User: What chemical problem does this site on plastocyanin pose for an antibody Fv?

Target sequence: MERRAYLRTVVGASAVGLAGCLGGLAESGDYDVGMTSNAFDPPEITVSAGDTVVWRNTSSHAHSVTAYEDAIPDGADYFASGGFDDEPSARDGWTNATDGSLYQGDTYSHTFEVAGQYRYFCIPHERGGMIGTVVVE

Starting Fv: VH: EVQLVQSGAEVKKPGESLKISCKGSGYDFTRYHIGWVRQMPGKGLEWMGIIKPKDGATRYSPSFQGQVTISADKSITTAYLQWSSLKASDTAMYYCARIEAVPSFFYWGQGTLVTVSS VL: DIVMTQTPLSSPVTLGQPASISCRSSQSLDLGTDYTFLSWLQQRPGQPPRLLIYDASNRASGVPDRFSGSGAGTDFTLKISRVEAEDVGVYYCMQAVALPWTFGGGTKVEIK

In silico complex, binder last:
Amino acid sequence: MERRAYLRTVVGASAVGLAGCLGGLAESGDYDVGMTSNAFDPPEITVSAGDTVVWRNTSSHAHSVTAYEDAIPDGADYFASGGFDDEPSARDGWTNATDGSLYQGDTYSHTFEVAGQYRYFCIPHERGGMIGTVVVE
Amino acid sequence: EVQLVQSGAEVKKPGESLKISCKGSGYDFTRYHIGWVRQMPGKGLEWMGIIKPKDGATRYSPSFQGQVTISADKSITTAYLQWSSLKASDTAMYYCARIEAVPSFFYWGQGTLVTVSS
Amino acid sequence: DIVMTQTPLSSPVTLGQPASISCRSSQSLDLGTDYTFLSWLQQRPGQPPRLLIYDASNRASGVPDRFSGSGAGTDFTLKISRVEAEDVGVYYCMQAVALPWTFGGGTKVEIK
């Protein structure tokens, strides 16, 4: 049994980050993309269809993971921290709410089913160039 | 109308436990984070920590980590601040505030005065 | 931690005259983003704090236009163009760039 009993490799993978907080996983092994003070690290990651990507805020700054709706493959699910269904609602969530904010040590995850390129950003740091790419093969 | 209504003033002795409340109304409680702020008598404001009511996740200021517990019950739209053993130095006004976009504190509770004396 | 330094500590002002409050942060608060993570709060005697200014210069809803915020980077100013009796209280700046979020030490505005 290669996987922790409470981690899911498919739908609902947000629990992966929480399991990592229990110290059963190495800090660097608990996530795929870090969020530094002003950047996604690495800024581009390549995964296979069906893989789950885990982001962790490795900085003391608040961040978001927010997909550009017009820069994801046709038929792909929209993704954003906070669980929003489209980009306008994700931006509104940041502007008029705090749902979607990731504080230091918080994680967000998404399972990518559709091959293609997915561009995403951090809402408060967008103009500063905090943009990333997931390539799904 | 968005409101945060806190529980009433408390007079306690050192070593006693206490749980104070902050009830939100007029908005979707799970869409906003709640922060707690301490103001000691005659002093300024200190951020204590935050909670995400949606899943109960918390973050504490290092000065308050291990000193208090922040929690929420989203079914009754209420956040809590709790001590297991009060000290005289816990005498202060405690505010809850809703955290807004571009994190700022637009909506504040009225405050809960906690007095701890022998 | 980001240190927020306010001056002056006390600002006695004649009714109808301006007041100016300075806030300096130990680190930049705008980070080249859409937002400057600085707020100004007012606390009248016996009341909870009230948001006056967010994003360094935007007045919160219901705040009179005699209040204005300015500044960028590490240096910020709150101005009251004509102080009224109801403006008596303590004013705080606050940064929300990084945890822990921190406040300035406060500036007491009073009528002399």
């Amino acid at each position: 049994m290669e996987r922790r009993a409470y981690l899911r490799t498919v739908v609902g993978a947000s629990a992966v980050g929480l399991a990592g907080c229990l110290g059963g996983l190495a800090e660097s092994g608990d996530y795929d993309v870090g969020m530094t003070s002003n950047a996604f690290d690495p800024p581009e990651i390549t995964v296979s269809a069906g893989d789950t990507v885990v982001w962790r805020n490795t900085s003391s700054h608040a961040h978001s993971v927010t997909a550009y709706e017009d820069a994801i493959p046709d038929g792909a699910d929209y993704f954003a921290s906070g669980g929003f269904d489209d980009e306008p609602s994700a931006r509104d969530g940041w502007t008029n709410a705090t749902d979607g904010s990731l504080y230091q040590g918080d994680t967000y995850s998404h399972t990518f089913e559709v091959a293609g390129q997915y561009r995403y950003f951090c809402i408060p740091h967008e103009r500063g160039g905090m943009i990333g790419t997931v390539v799904v093969e | 109308e968005v409101q945060l209504v806190q529980s009433g003033a408390e007079v306690k002795k050192p070593g006693e436990s206490l749980k104070i409340s902050c009830k939100g109304s007029g908005y979707d409680f799970t869409r906003y984070h709640i922060g707690w702020v301490r103001q000691m008598p005659g002093k300024g404001l200190e951020w204590m920590g935050i909670i995400k009511p949606k899943d109960g996740a918390t973050r504490y200021s290092p000065s308050f980590q291990g000193q208090v517990t922040i929690s929420a019950d989203k079914s009754i739209t209420t956040a809590y601040l709790q001590w297991s053993s009060l000290k005289a130095s816990d005498t202060a006004m405690y505010y809850c505030a809703r955290i807004e976009a571009v994190p700022s504190f637009f909506y504040w509770g009225q405050g809960t005065l906690v007095t701890v004396s022998s | 931690d980001i240190v927020m330094t306010q001056t002056p500590l006390s600002s006695p002002v004649t009714l109808g005259q301006p007041a100016s409050i300075s806030c300096r942060s130990s680190q930049s608060l705008d980070l080249g983003t859409d937002y400057t993570f600085l707020s100004w709060l007012q606390q009248r005697p016996g009341q909870p704090p009230r948001l006056l200014i967010y994003d360094a210069s935007n007045r919160a809803s219901g705040v009179p236009d005699r209040f204005s915020g300015s500044g960028a980077g590490t240096d910020f100013t709150l101005k009251i163009s004509r102080v009224e009796a109801e403006d008596v209280g303590v004013y705080y700046c606050m940064q929300a760039v990084a945890l822990p979020w921190t406040f300035g030490g406060g500036t007491k505005v009073e009528i002399k």

Expert: The site is mostly loops and short helices, so a binder has to match exposed backbone groups and scattered charges while covering aromatic side chains. All structures and outcomes here are computed predictions, untested by experiment.

H: and L: mark the binder's heavy and light chains, and target residues have no prefix. Numbering is sequential along each chain, not by an antibody scheme. At the start, the heavy chain pairs with Asp92, Asp99 and Asp106, the light chain meets Ser60, His61 and the stretch from Pro124 to Gly128, and both contact Tyr103.

User: In the first round, what does lysine in place of H:Arg31 do?

Expert: Predicted affinity stays about level, so the starting design remains the baseline, the best so far. Arginine forms a salt bridge with Asp92 and rests against Ala97. Lysine pairs with Asp99 instead and keeps the backbone hydrogen bonds to Thr98 and Asp99, apparently an even trade.

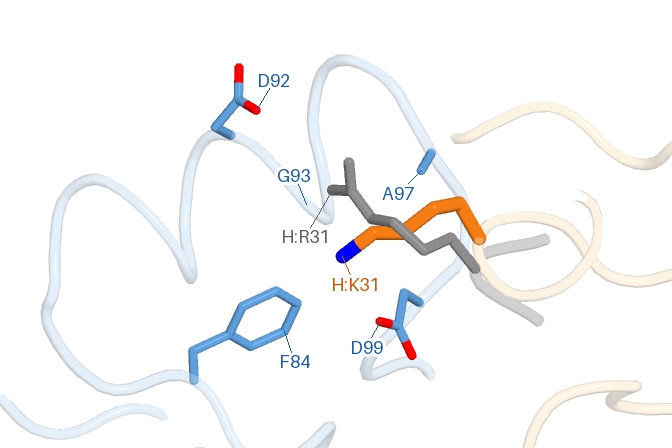
Lysine (orange) in place of H:Arg31 (gray), with target residues including Asp92, Ala97 and Asp99 in blue. Dashes in these pictures mark polar contacts in a single prediction; the text follows the consensus of the predictions, so the two can differ.

User: And phenylalanine in place of L:Thr33?

Expert: Binding is predicted to be much the same, and the baseline stands. Threonine lies against Pro124 and His125, whereas the ring only grazes Gly128. The contacts don't explain why that loss costs so little.

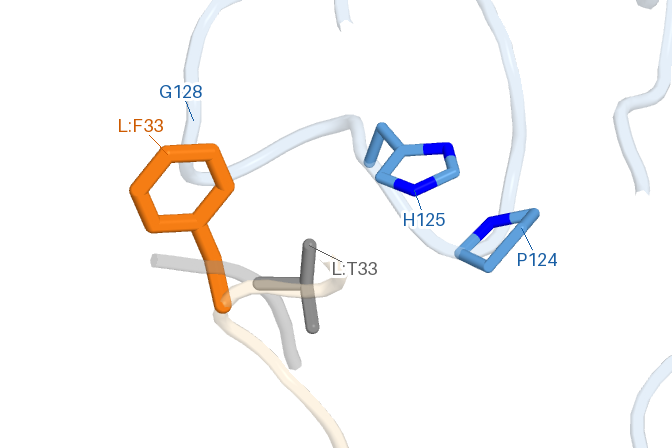
Phenylalanine in place of L:Thr33, with Pro124, His125 and Gly128.

User: What about phenylalanine in place of L:Gly32?

Expert: Predicted affinity rises, and this becomes the baseline. Glycine's backbone hydrogen bond to Gly128 gives way to a ring resting on Asn38. Next door, L:Thr33 gains a hydrogen bond to the Pro124 backbone, while H:Arg31 loses its salt bridge to Asp92. The ring probably helps by covering surface that glycine cannot reach, and perhaps by repositioning its loop.

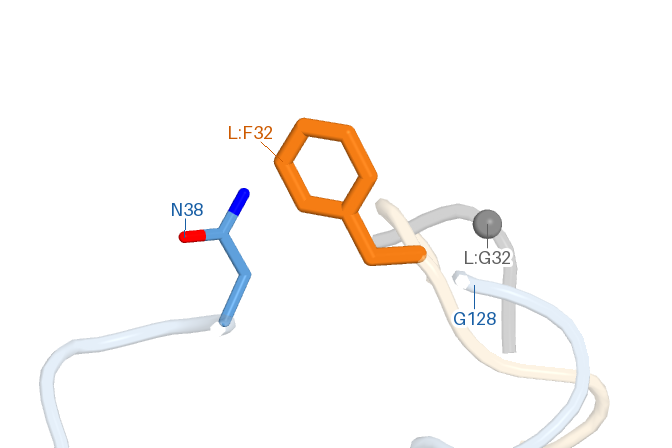
Phenylalanine in place of L:Gly32, with Asn38 and Gly128.

User: How does isoleucine in place of L:Thr33 fare?

Expert: It is predicted to bind more weakly and is dropped. Isoleucine is branched like threonine but has no hydroxyl; it loses the hydrogen bond to Pro124 and merely brushes Arg127. That loss seems to outweigh H:Arg31 regaining Asp92 and Ala97. The phenylalanine tolerated here earlier went into a baseline without that bond.

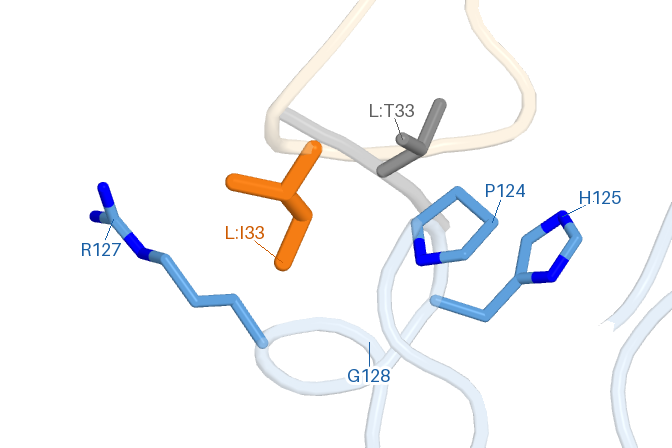
Isoleucine in place of L:Thr33, with Pro124, His125, Arg127 and Gly128.

User: What comes of glutamine in place of H:His33 together with aspartate in place of H:Glu100?

Expert: The pair is predicted to bind more tightly, and both swaps join the baseline. Glutamine keeps histidine's side-chain hydrogen bonds to Thr98 and Tyr103, though not its backbone bond or packing with Thr98. Aspartate bonds to Thr98 through its own backbone, where glutamate hardly made contact.

Nearby, H:Ala101 gains a backbone hydrogen bond with Asn96 as H:Tyr32 loses its bond there. H:Pro103 replaces H:Ile99 against Thr98, and H:Arg59 shifts its packing from Gln104 to Tyr103. The heavy-chain loops appear to settle differently, but neither swap can take the credit alone.

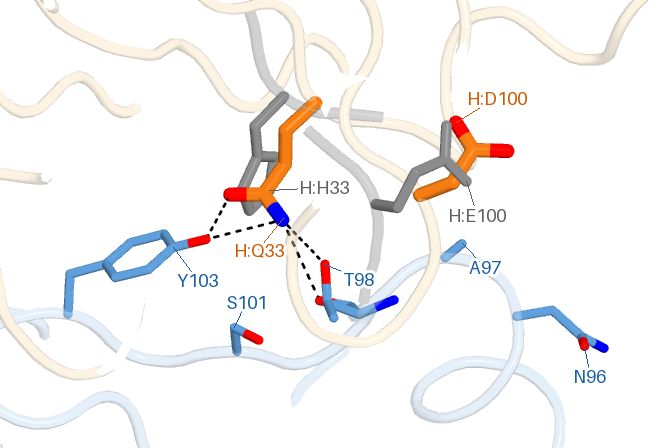
Glutamine in place of H:His33 and aspartate in place of H:Glu100, with Asn96, Thr98 and Tyr103.

User: How about serine in place of L:Thr33, with leucine in place of L:Val97?

Expert: Predicted affinity hardly moves, so neither is kept. Serine preserves the hydrogen bond to Pro124, consistent with the hydroxyl being what matters. Leucine leans on His61, which valine only skimmed. L:Asp34 also engages Pro124 and H:Gln33 bonds to Ser101, yet these additions bring no clear benefit.

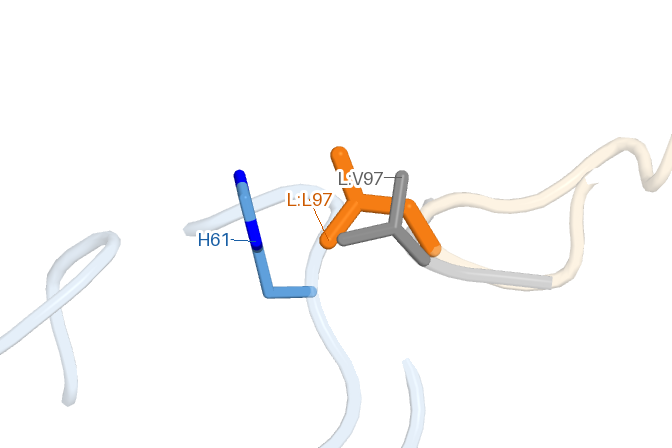
Leucine in place of L:Val97, with His61.

User: What happens with valine in place of L:Leu99?

Expert: Predicted affinity falls, and leucine stays. Both side chains contact Tyr103, but the backbone hydrogen bond with Ser60 disappears, and a new bond from H:Gln33 to Ser101 doesn't compensate. Valine branches closer to the main chain, which may alter how this loop sits.

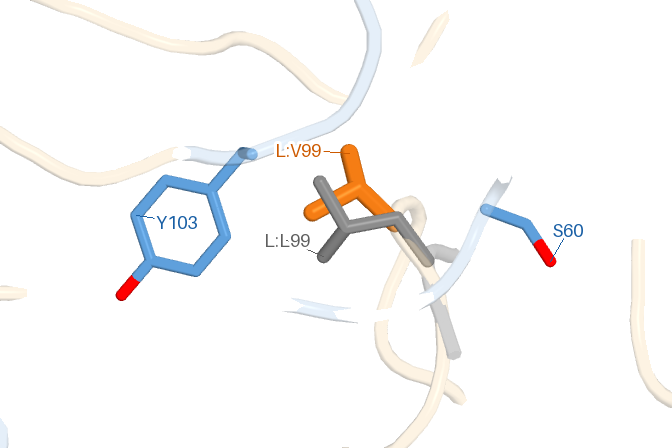
Valine in place of L:Leu99, with Ser60 and Tyr103.

User: And a round with serine in place of H:Asp100 and histidine in place of H:Val102?

Expert: This design is predicted to bind more weakly, leaving the baseline unchanged. Serine retains the backbone bond to Thr98, histidine is as marginal a neighbour of Thr98 as valine, and H:Gln33 again picks up Ser101. These contacts don't account for the decline.

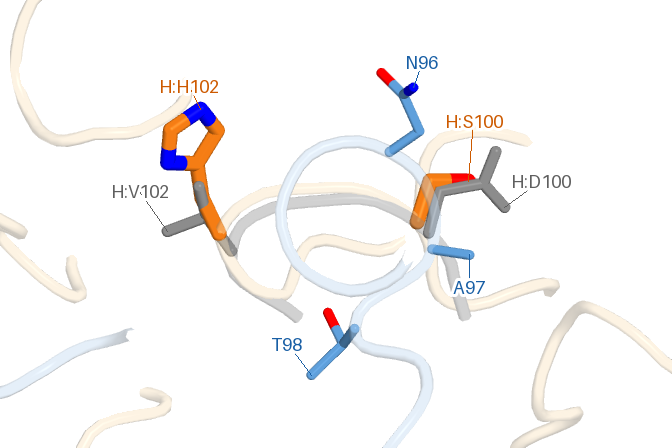
Serine in place of H:Asp100 and histidine in place of H:Val102, with Asn96, Ala97 and Thr98.

User: What about arginine in place of H:Tyr32 plus glutamate in place of H:Ile50?

Expert: Predicted affinity falls sharply, and both are discarded. Tyrosine covers Ala97 and isoleucine sits against Tyr103 in the baseline, but the variant cannot be placed reliably on the target, so its contacts are unknown. Burying charges at these packing positions is plausibly costly, though either swap could be responsible.

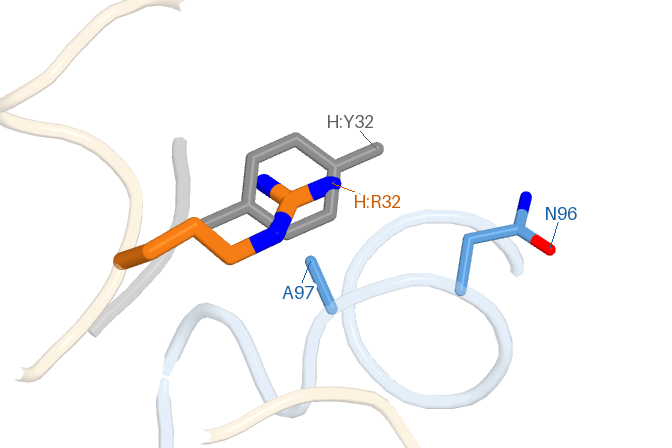
Arginine in place of H:Tyr32, with Asn96 and Ala97.

User: What does valine in place of L:Phe32 do?

Expert: It is predicted to bind far more weakly, so phenylalanine remains. Valine contacts His125 instead of Asn38. Being hydrophobic is apparently not enough here; the ring's reach or flat shape probably matters.

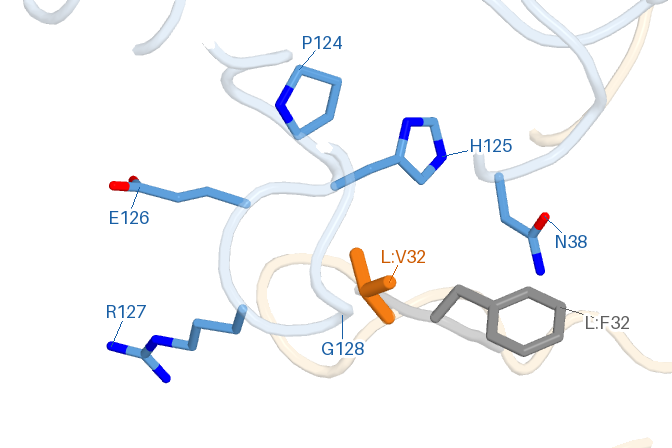
Valine in place of L:Phe32, with Asn38 and Pro124 through Gly128.

User: And valine in place of L:Phe37?

Expert: Predicted affinity falls steeply, and the baseline holds. Phenylalanine only brushes Trp94 and Pro124, and valine has no lasting target contact. L:Asp34 gains a hydrogen bond to the Arg127 backbone, but H:Ala101 loses its bond with Asn96. That effect on the other chain suggests the ring supports the binder's own loops.

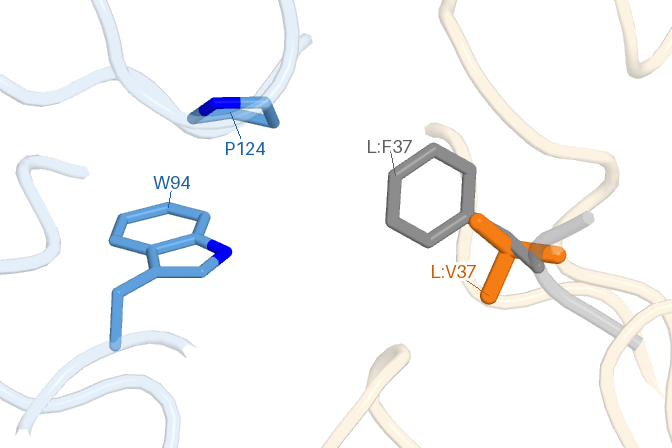
Valine in place of L:Phe37, with Trp94 and Pro124.

User: How do threonine in place of H:Asp100 and leucine in place of L:Asp34 fare?

Expert: With both, the Fv is predicted to bind more weakly, and neither carries forward. Threonine keeps the backbone bond to Thr98. Leucine still lies against Arg127 but cannot form aspartate's salt bridge. The lost charge pair is a likely cause, although this round doesn't isolate it.

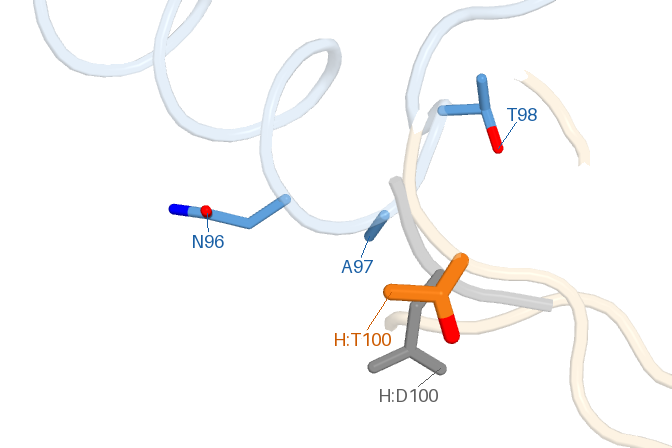
Threonine in place of H:Asp100, with Asn96, Ala97 and Thr98.

User: What happens with phenylalanine in place of H:Pro103?

Expert: Predicted affinity rises, giving a new baseline. Proline contacts only Thr98, whereas phenylalanine nestles among Ala62, Trp94, Thr98, Ser101 and the target's Tyr103. The larger side chain appears to fill a partly aromatic hollow that proline leaves open.

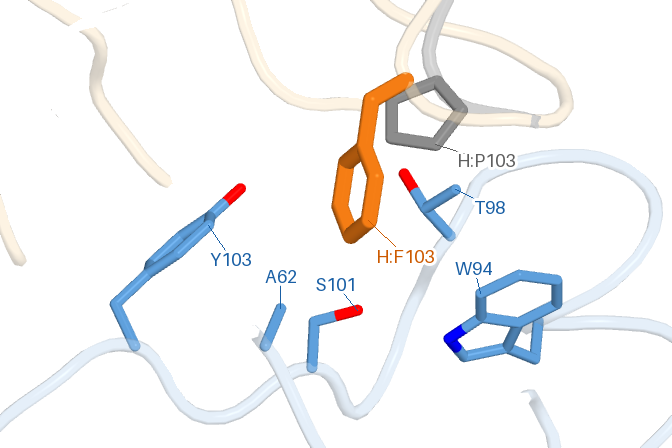
Phenylalanine in place of H:Pro103, with Ala62, Trp94, Thr98, Ser101 and Tyr103.

User: And isoleucine in place of H:Lys52, with tryptophan in place of H:Asp100?

Expert: That combination is predicted to bind more weakly and is set aside. Isoleucine keeps contact with Tyr103 but gives up lysine's salt bridge to Asp106 and hydrogen bond to the Ser101 backbone. Tryptophan makes a backbone bond to Thr98, which aspartate only grazes in this baseline. Elsewhere, L:Phe37 settles against Trp94 and H:Ala101 loses its bond with Asn96. The lost polar contacts may explain the result, but the swaps' effects can't be separated.

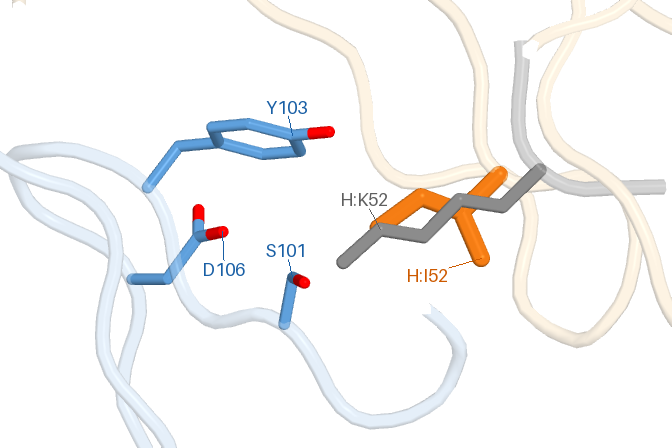
Isoleucine in place of H:Lys52, with Ser101, Tyr103 and Asp106.

User: Which design is best overall?

Expert: The one carrying L:Phe32, H:Gln33, H:Asp100 and H:Phe103. It is predicted to bind far more tightly than the start, and its interface is modelled with confidence.

Final Fv: VH: EVQLVQSGAEVKKPGESLKISCKGSGYDFTRYQIGWVRQMPGKGLEWMGIIKPKDGATRYSPSFQGQVTISADKSITTAYLQWSSLKASDTAMYYCARIDAVFSFFYWGQGTLVTVSS VL: DIVMTQTPLSSPVTLGQPASISCRSSQSLDLFTDYTFLSWLQQRPGQPPRLLIYDASNRASGVPDRFSGSGAGTDFTLKISRVEAEDVGVYYCMQAVALPWTFGGGTKVEIK

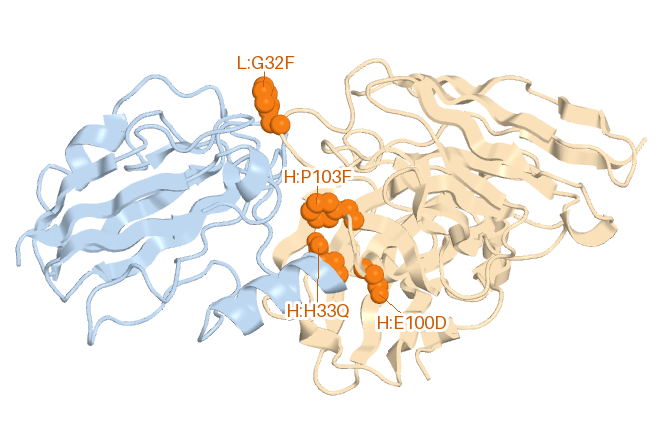
The final complex, with plastocyanin pale blue, the binder pale orange and side chains that differ from the start as orange spheres.

User: So what does this target want from a binder?

Expert: The predictions favor aromatic rings at L:32, against Asn38, and at H:103, beside Trp94 and Tyr103, with L:Phe37 as a likely support. They favor keeping Tyr103 surrounded by residues such as H:Ile50, L:Leu99 and L:Trp101, and a small hydroxyl side chain at L:33 for the Pro124 backbone. H:Gln33 and H:Asp100 are favored as a pair. The best design also matches the target's charges: H:Arg31 and H:Lys54 with Asp99, H:Lys52 and H:Arg59 with Asp106, and L:Asp34 with Arg127.

The predictions argue against valine at L:32, L:37 or L:99 and isoleucine at L:33. Less certainly, since those swaps come in pairs, they also disfavor adding charges at H:32 and H:50 or replacing the salt bridges of H:Lys52 and L:Asp34 with hydrophobic contacts.